Biochemist: The target is an alkylphosphonate utilization protein from Flavobacteriaceae, possibly just one domain of it.

Target sequence: EDDENKVIHRDVNGVILSTGDSVVLIKDLKVKGSSMVAKQGTSVRNIRLDHENAEYIEGRVDGQTIVIITQYVKKI

Starting nanobody: QVQLQESGGGLVQPGGSLRLSCAASGDISSFFAMGWYRQSPGKQRELVATIFRRGTTVHVYSVKGRFTISRENAKNAWYLQMNSLKPEDTGVYYCHAEDLQGAESWGQGTQVTVSS

Co-folded model of the target and the binder:
């Protein structure tokens, strides 16, 4: 079951991401539906993977859960 | 409580270089992140560069290629090498640390002025 639906998430350098990892934003991210901008250099701890989409992860910034494109992060 | 002290600021001509140092009163090897921020007149404090515990670095776009963050765990210190300085780099530079629990420490700031 797991193998058939496995989606691999990779940071900007191709490093594999796992749930629970920490990442840093390498670009400012506008949060859709909010006036918040997650600034370059913000660290995001304890990420969650979007198991349906290799492009996306989730993490908390300033108390909000945001969707983050994996190509805008580095694993730290 | 960890205390941070900046040094190395000053007055420099455009195109010049400065090296900022941040000395910590305690062991930095377990810090989550060590960084530099700056505040220009009339603006909010902004990130310049960060180095993370495992060595990954981030430099903001306005300084990438000109500034380099580094650290020396044995000296409980980290540094900002600033090359090709521009008037826009003028401001007060603060060192900053975040521990594994998310607690933050700040230095008191060192003035950097880039002017002819």
């Amino acid at each position: 079951e797991d193998d058939e639906n496995k989606v691999i998430h990779r940071d900007v350098n191709g490093v594999i991401l796992s749930t629970g990892d920490s990442v840093v934003l390498i670009k400012d991210l506008k949060v859709k539906g909010s006036s918040m901008v997650a600034k370059q250099g913000t660290s995001v701890r304890n990420i969650r993977l979007d198991h349906e989409n290799a492009e996306y992860i989730e993490g908390r910034v300033d108390g909000q859960t945001i969707v983050i494109i994996t190509q805008y992060v580095k694993k730290i | 409580q960890v205390q941070l002290q900046e040094s190395g600021g000053g007055l420099v001509q455009p195109g010049g270089s400065l090296r900022l140092s941040c000395a910590a009163s305690g062991d930095i090897s377990s810090f989550f992140a060590m960084g530099w921020y700056r505040q220009s007149p009339g603006k909010q404090r902004e990130l310049v560069a960060t180095i993370f515990r495992r060595g990954t670095t981030v430099h903001v776009y306005s300084v990438k290629g000109r500034f380099t963050i580094s650290r020396e765990n044995a000296k409980n210190a980290w540094y900002l090498q600033m090359n090709s300085l521009k008037p826009e780099d003028t401001g007060v530079y603060y060192c900053h640390a975040e521990d594994l629990q998310g607690a933050e420490s700040w230095g008191q700031g060192t003035q950097v002025t880039v002017s002819s």

Structural biologist: All the structures and binding effects here come from computation, not measurement.

Biochemist: Numbering sequentially along each chain, what do p.Glu98Asp and p.Leu100Lys do in the nanobody's CDR3?

Structural biologist: This candidate is expected to be a much weaker binder. Originally, Glu98 forms a salt bridge with the target's Arg45, and Leu100 hydrogen-bonds to it through the backbone. Shorter aspartate may not reach, and lysine may repel the arginine, but the candidate has no reliable pose to confirm either.

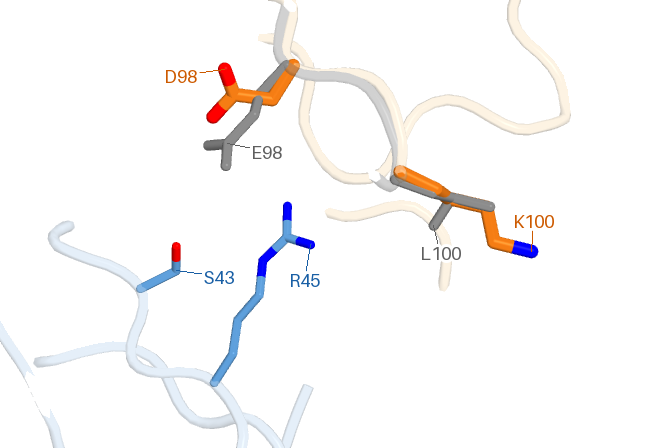
Replacements p.Glu98Asp and p.Leu100Lys overlaid on the parent pose near target Ser43 and Arg45, with old side chains gray, new ones orange and target residues blue. Each close-up shows one of several predicted models, with close polar atoms joined by dashes; the text follows the consensus of the predictions, so the two can differ.

Biochemist: What about p.Phe32Met, p.His59Asn and p.Leu100Glu?

Structural biologist: They come out far behind in the prediction. In the parent sequence, CDR1's Phe32 rests against target Ser22, Ser43, Arg45 and Ile76, while CDR2's His59 makes a backbone hydrogen bond to target Gln40. Flexible methionine may replace the flat ring poorly, though the new contacts are uncertain.

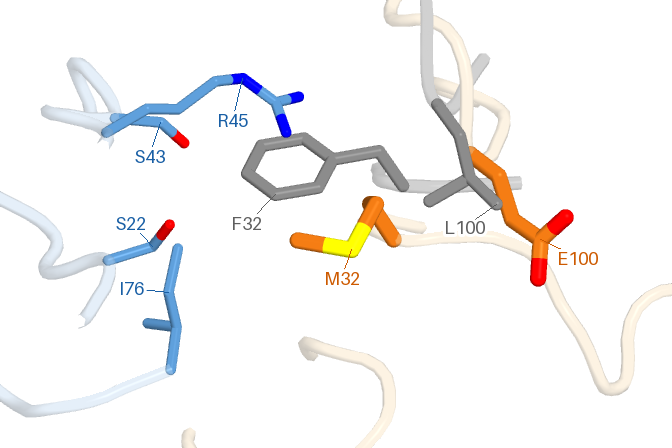
Replacements p.Phe32Met and p.Leu100Glu beside target Ser22, Ser43, Arg45 and Ile76.

Biochemist: And p.His59Tyr, p.Glu98Val and p.Gln101Leu?

Structural biologist: A much weaker binder is expected. Gln101 only grazes the target's Arg45, but valine at 98 cannot keep the salt bridge to it. That is a plausible cause, although no dependable pose emerges and the replacements can't be separated.

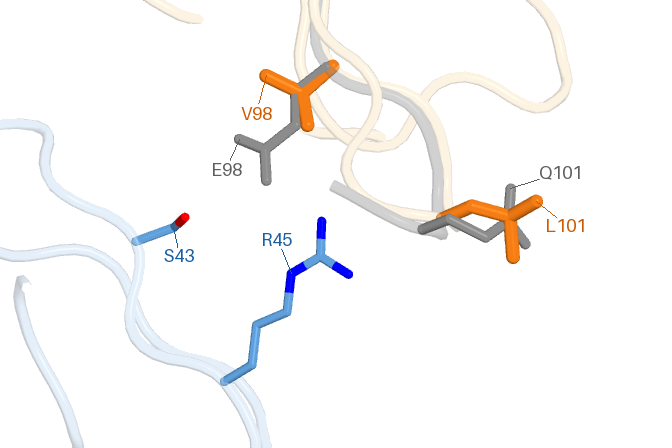
Replacements p.Gln101Leu and p.Glu98Val overlaid on the parent pose near target Ser43 and Arg45.

Biochemist: How does p.Thr56Gln with p.Asp99Trp fare?

Structural biologist: It falls far behind in the prediction. CDR2's Thr56 lies against target Lys74 and Ile76, and Asp99 has a backbone hydrogen bond to target Arg45. Bulky tryptophan might distort CDR3, but the model cannot place this candidate with confidence.

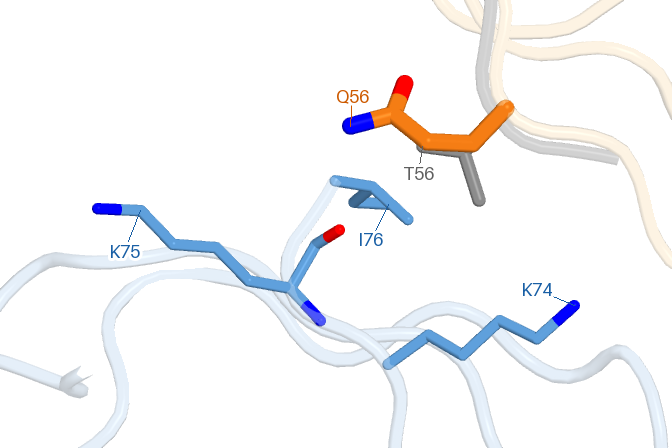
Replacement p.Thr56Gln overlaid on the parent pose near target Lys74, Lys75 and Ile76.

Biochemist: Suppose we take p.Thr56Ile, p.Leu100Gly and p.Ala103Arg.

Structural biologist: That is expected to bind much more weakly, and its pose is unsettled. Glycine could loosen the backbone that holds the target's Arg45. Ala103 has no lasting target contact, but arginine there adds positive charge to a loop already facing some.

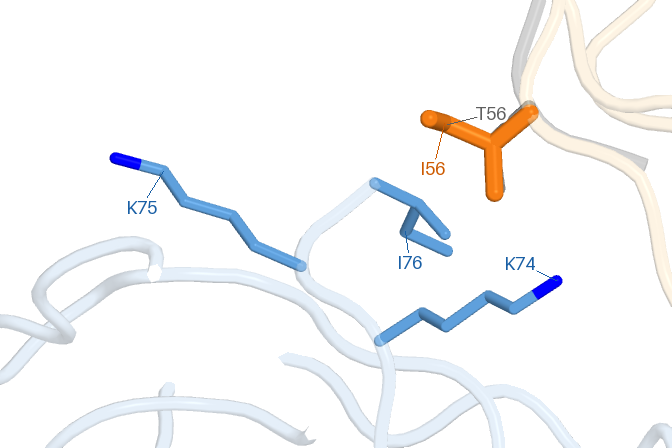
Replacement p.Thr56Ile beside target Lys74, Lys75 and Ile76.

Biochemist: What happens with p.Phe32Tyr and p.Thr57Leu?

Structural biologist: The prediction puts them far behind. Tyrosine adds a hydroxyl to a ring already nestled against the target, while leucine might shift the backbone hydrogen bond from Thr57 to target Lys74. Without a trustworthy pose, both are conjecture.

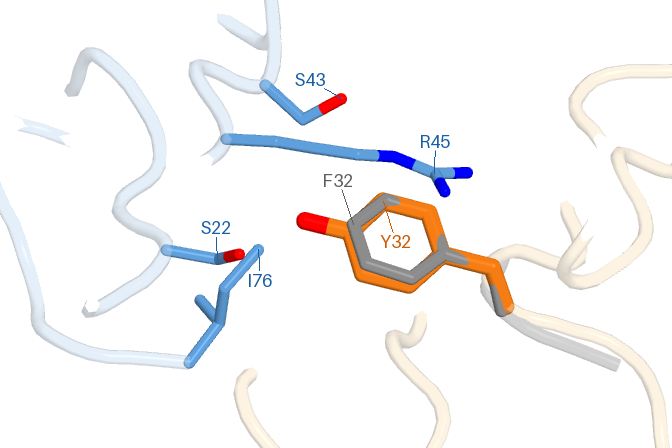
Replacement p.Phe32Tyr overlaid on the parent pose near target Ser22, Ser43, Arg45 and Ile76.

Biochemist: How about p.Thr56Asp, p.Val58Ile and p.Gly102Ser?

Structural biologist: Again, a much weaker binder is expected. In the parent sequence, Val58 touches target Val24, and Gly102 just brushes target Arg45. These modest replacements leave no convincing pose, and the old contacts don't explain why.

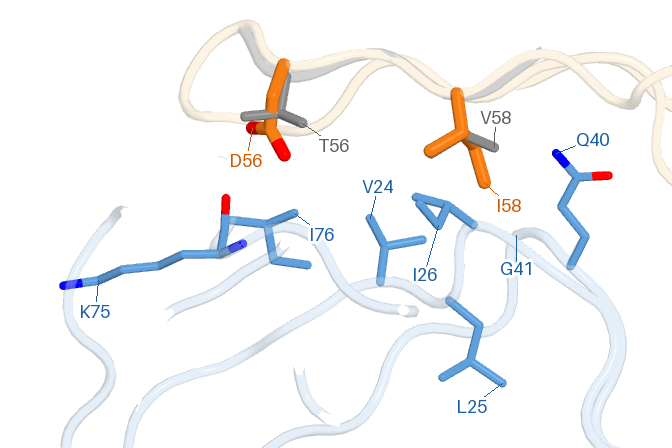
Replacements p.Val58Ile and p.Thr56Asp overlaid on the parent pose near target Val24, Ile26, Gln40 and Ile76.

Biochemist: What comes of p.Phe32Met, p.Phe52Trp and p.Arg54Phe?

Structural biologist: They finish far behind in the prediction, with no clear placement. In CDR2, Phe52 covers target Val24, Ser43 and Ile76, and Arg54 hydrogen-bonds to the backbone of that isoleucine. Tryptophan may crowd the patch, and phenylalanine's side chain cannot donate such a bond.

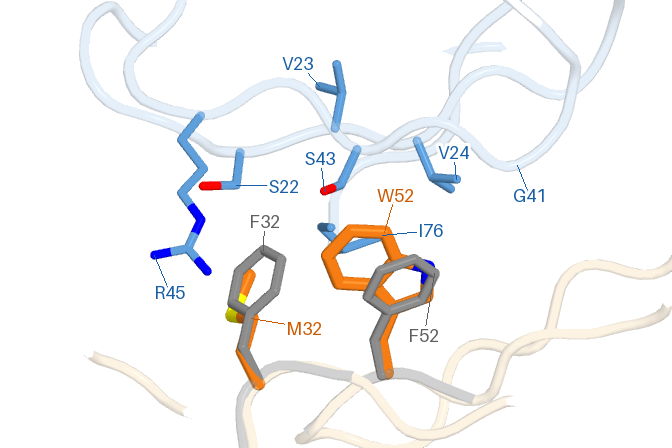
Replacements p.Phe52Trp and p.Phe32Met overlaid on the parent pose near target Ser22, Val24, Ser43 and Ile76.

Biochemist: And p.Phe32Tyr paired with p.Leu100Tyr?

Structural biologist: The pair is expected to make a much weaker binder. Both original residues contact the target's Arg45, so larger side chains might disturb its surroundings. The new arrangement is too uncertain to blame either tyrosine.

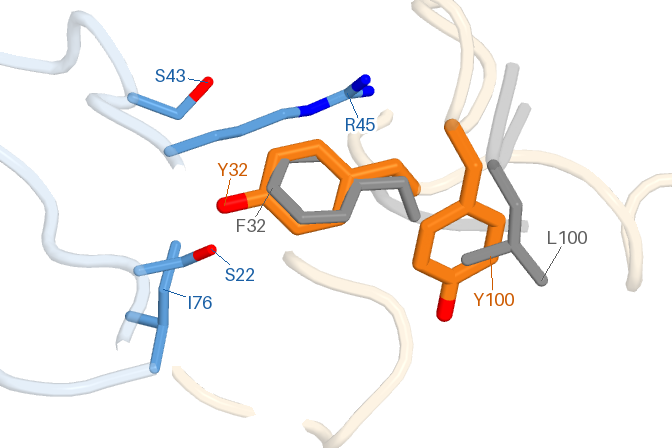
Replacements p.Phe32Tyr and p.Leu100Tyr beside target Ser22, Ser43, Arg45 and Ile76.

Biochemist: What about p.Thr56Val, p.Gln101Ser and p.Gly102Tyr?

Structural biologist: This candidate comes out ahead in the prediction and becomes the parent sequence. Valine keeps threonine's shape and its packing against target Lys74 and Ile76. Ser101 gives up a marginal touch on target Arg45, while Tyr102 now lies against that residue. Aromatic rings pair well with arginine's flat, charged end, which may help, though no replacement is isolated.

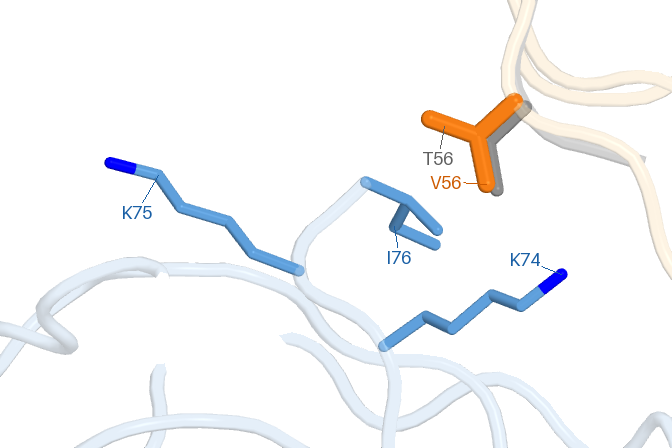
Replacement p.Thr56Val beside target Lys74, Lys75 and Ile76.

Biochemist: From there, what do p.Phe31Leu and p.Leu100Met do?

Structural biologist: The result is expected to be a stronger binder, and both are carried forward. Position 31 in CDR1 has no persistent target contact before or after, and Met100 keeps leucine's backbone hydrogen bond to target Arg45. The contacts don't account for the gain.

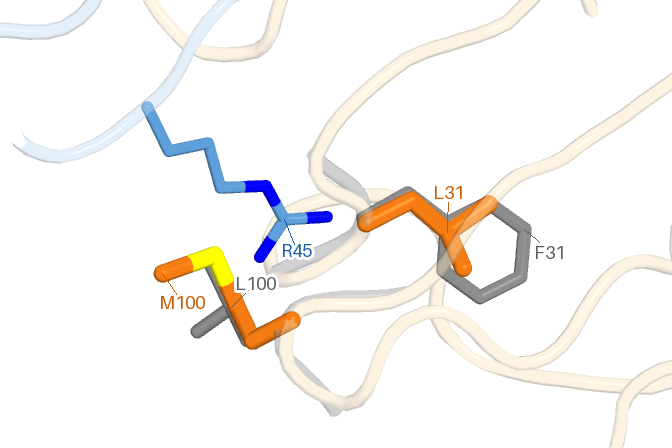
Replacements p.Leu100Met and p.Phe31Leu with target Arg45.

Biochemist: And p.Val56Glu with p.Val58Phe?

Structural biologist: They come out ahead in the prediction, giving a new parent sequence. Glu56 retains the packing on target Lys74 and Ile76 and adds a salt bridge to the lysine. Phe58 extends beyond target Val24 to Ile26, Gln40 and Gly41. Together, charge pairing and broader coverage seem to outweigh the loss of the nanobody's His59 hydrogen bond to target Gln40.

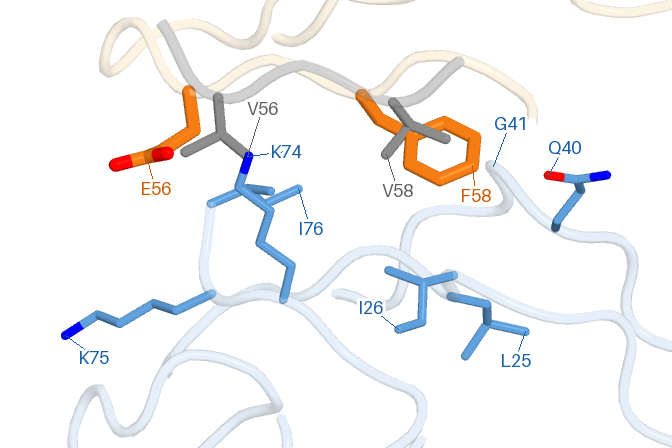
Replacements p.Val58Phe and p.Val56Glu beside target Ile26, Gln40, Gly41, Lys74 and Ile76.

Biochemist: How do p.Glu56Asp and p.Tyr102Phe compare?

Structural biologist: That candidate is expected to be a weaker binder, so the parent sequence stays. Asp56 still touches target Ile76 but loses both packing and salt bridge with target Lys74. Phe102 rests on target Arg45 as tyrosine does. Aspartate's shorter reach is the likelier cause, though the missing hydroxyl could contribute.

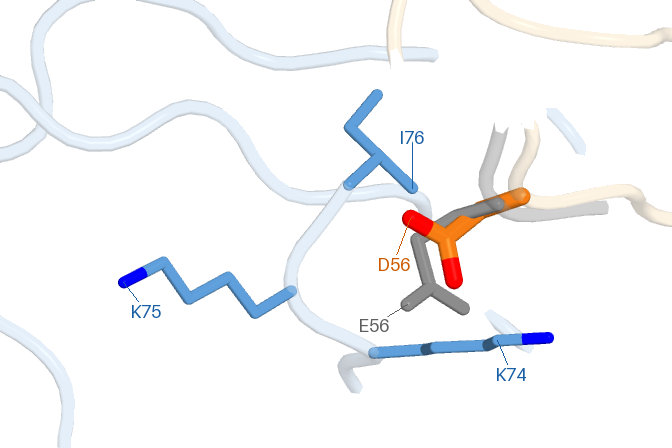
Replacement p.Glu56Asp beside target Lys74, Lys75 and Ile76.

Biochemist: What of p.Phe32Pro, p.Arg54Phe and p.Tyr102Asp?

Structural biologist: They land far behind in the prediction, without a credible pose. Both rings flanking target Arg45 disappear. Arg54 now sits near the like-charged target Lys75, but removing that repulsion also sacrifices the hydrogen bond to target Ile76.

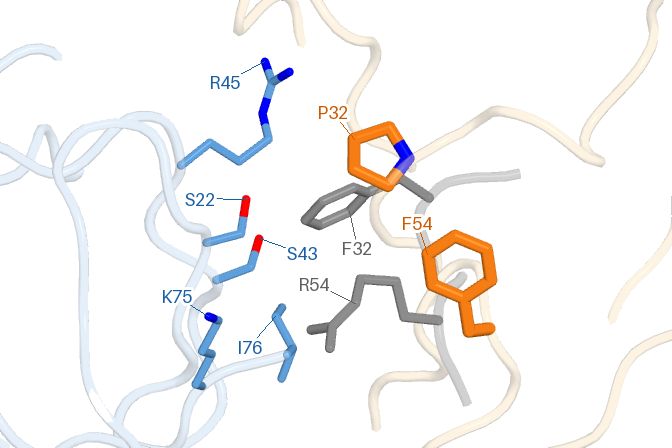
Replacements p.Phe32Pro and p.Arg54Phe beside target Ser22, Ser43, Arg45, Lys75 and Ile76.

Biochemist: And p.Phe32Gly, p.Glu56Arg and p.Phe58Tyr?

Structural biologist: Much weaker binding is expected. Glycine removes Phe32's packing surface, arginine could repel the target's Lys74 where glutamate attracts it, and tyrosine adds a polar group at a partly hydrophobic patch. With the pose unresolved, any could matter.

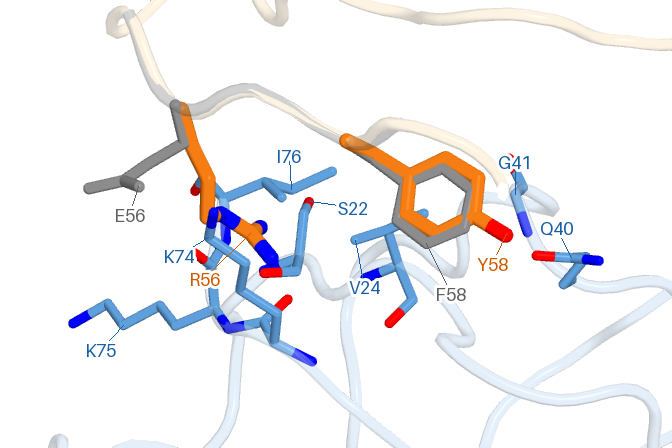
Replacements p.Glu56Arg and p.Phe58Tyr overlaid on the parent pose near target Val24, Gln40, Gly41 and Lys74.

Biochemist: What about p.Arg54Tyr with p.Glu56Tyr?

Structural biologist: This candidate comes out far behind in the prediction and has no reliable placement. The rings displace the residues that hydrogen-bond to target Ile76 and pair with target Lys74, and their bulk apparently doesn't compensate.

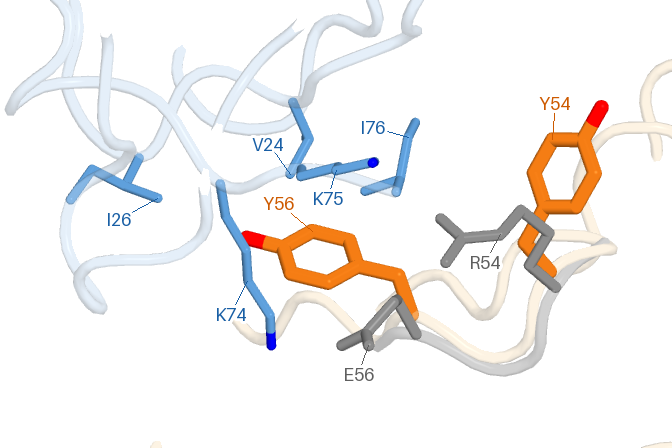
Replacements p.Glu56Tyr and p.Arg54Tyr overlaid on the parent pose near target Lys74, Lys75 and Ile76.

Biochemist: Which design is best overall?

Structural biologist: The one carrying p.Phe31Leu, p.Thr56Glu, p.Val58Phe, p.Leu100Met, p.Gln101Ser and p.Gly102Tyr. It is expected to be a much stronger binder than the starting nanobody, with a confidently modelled interface.

Final sequence: QVQLQESGGGLVQPGGSLRLSCAASGDISSLFAMGWYRQSPGKQRELVATIFRRGETFHVYSVKGRFTISRENAKNAWYLQMNSLKPEDTGVYYCHAEDMSYAESWGQGTQVTVSS

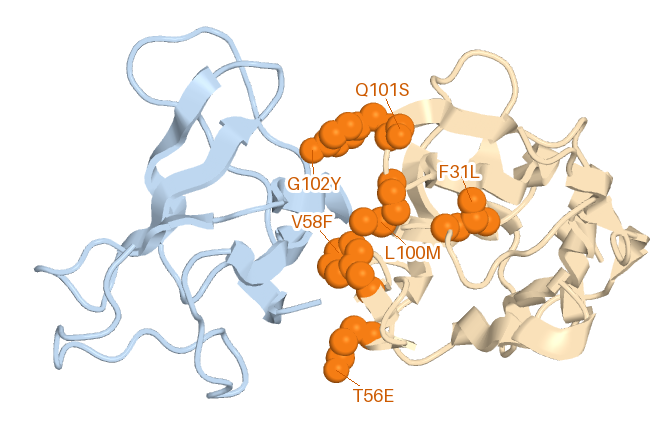
The whole final complex, with the target pale blue, the nanobody pale orange and side chains that differ from the start as orange spheres.

Biochemist: So what does this target want from a binder?

Structural biologist: The predictions favor surrounding the target's Arg45 with glutamate at nanobody position 98, backbone hydrogen bonds from 99 and 100, and aromatic rings at 32 and 102. Phenylalanines at 52 and 58 cover the surface around target Val24, with framework Leu47 and Val60 against target Gly41 and Gln40. At the target's Lys74 and Ile76, they favor glutamate's reach and charge at 56, supported by hydrogen bonds from Arg54 and the Thr57 backbone.

They argue against shortening Glu56, bringing positive charge toward target Lys74 or Arg45, and replacing the nanobody's Phe32, Arg54 or Glu98. Since every candidate combines replacements, these single-position preferences remain inferences.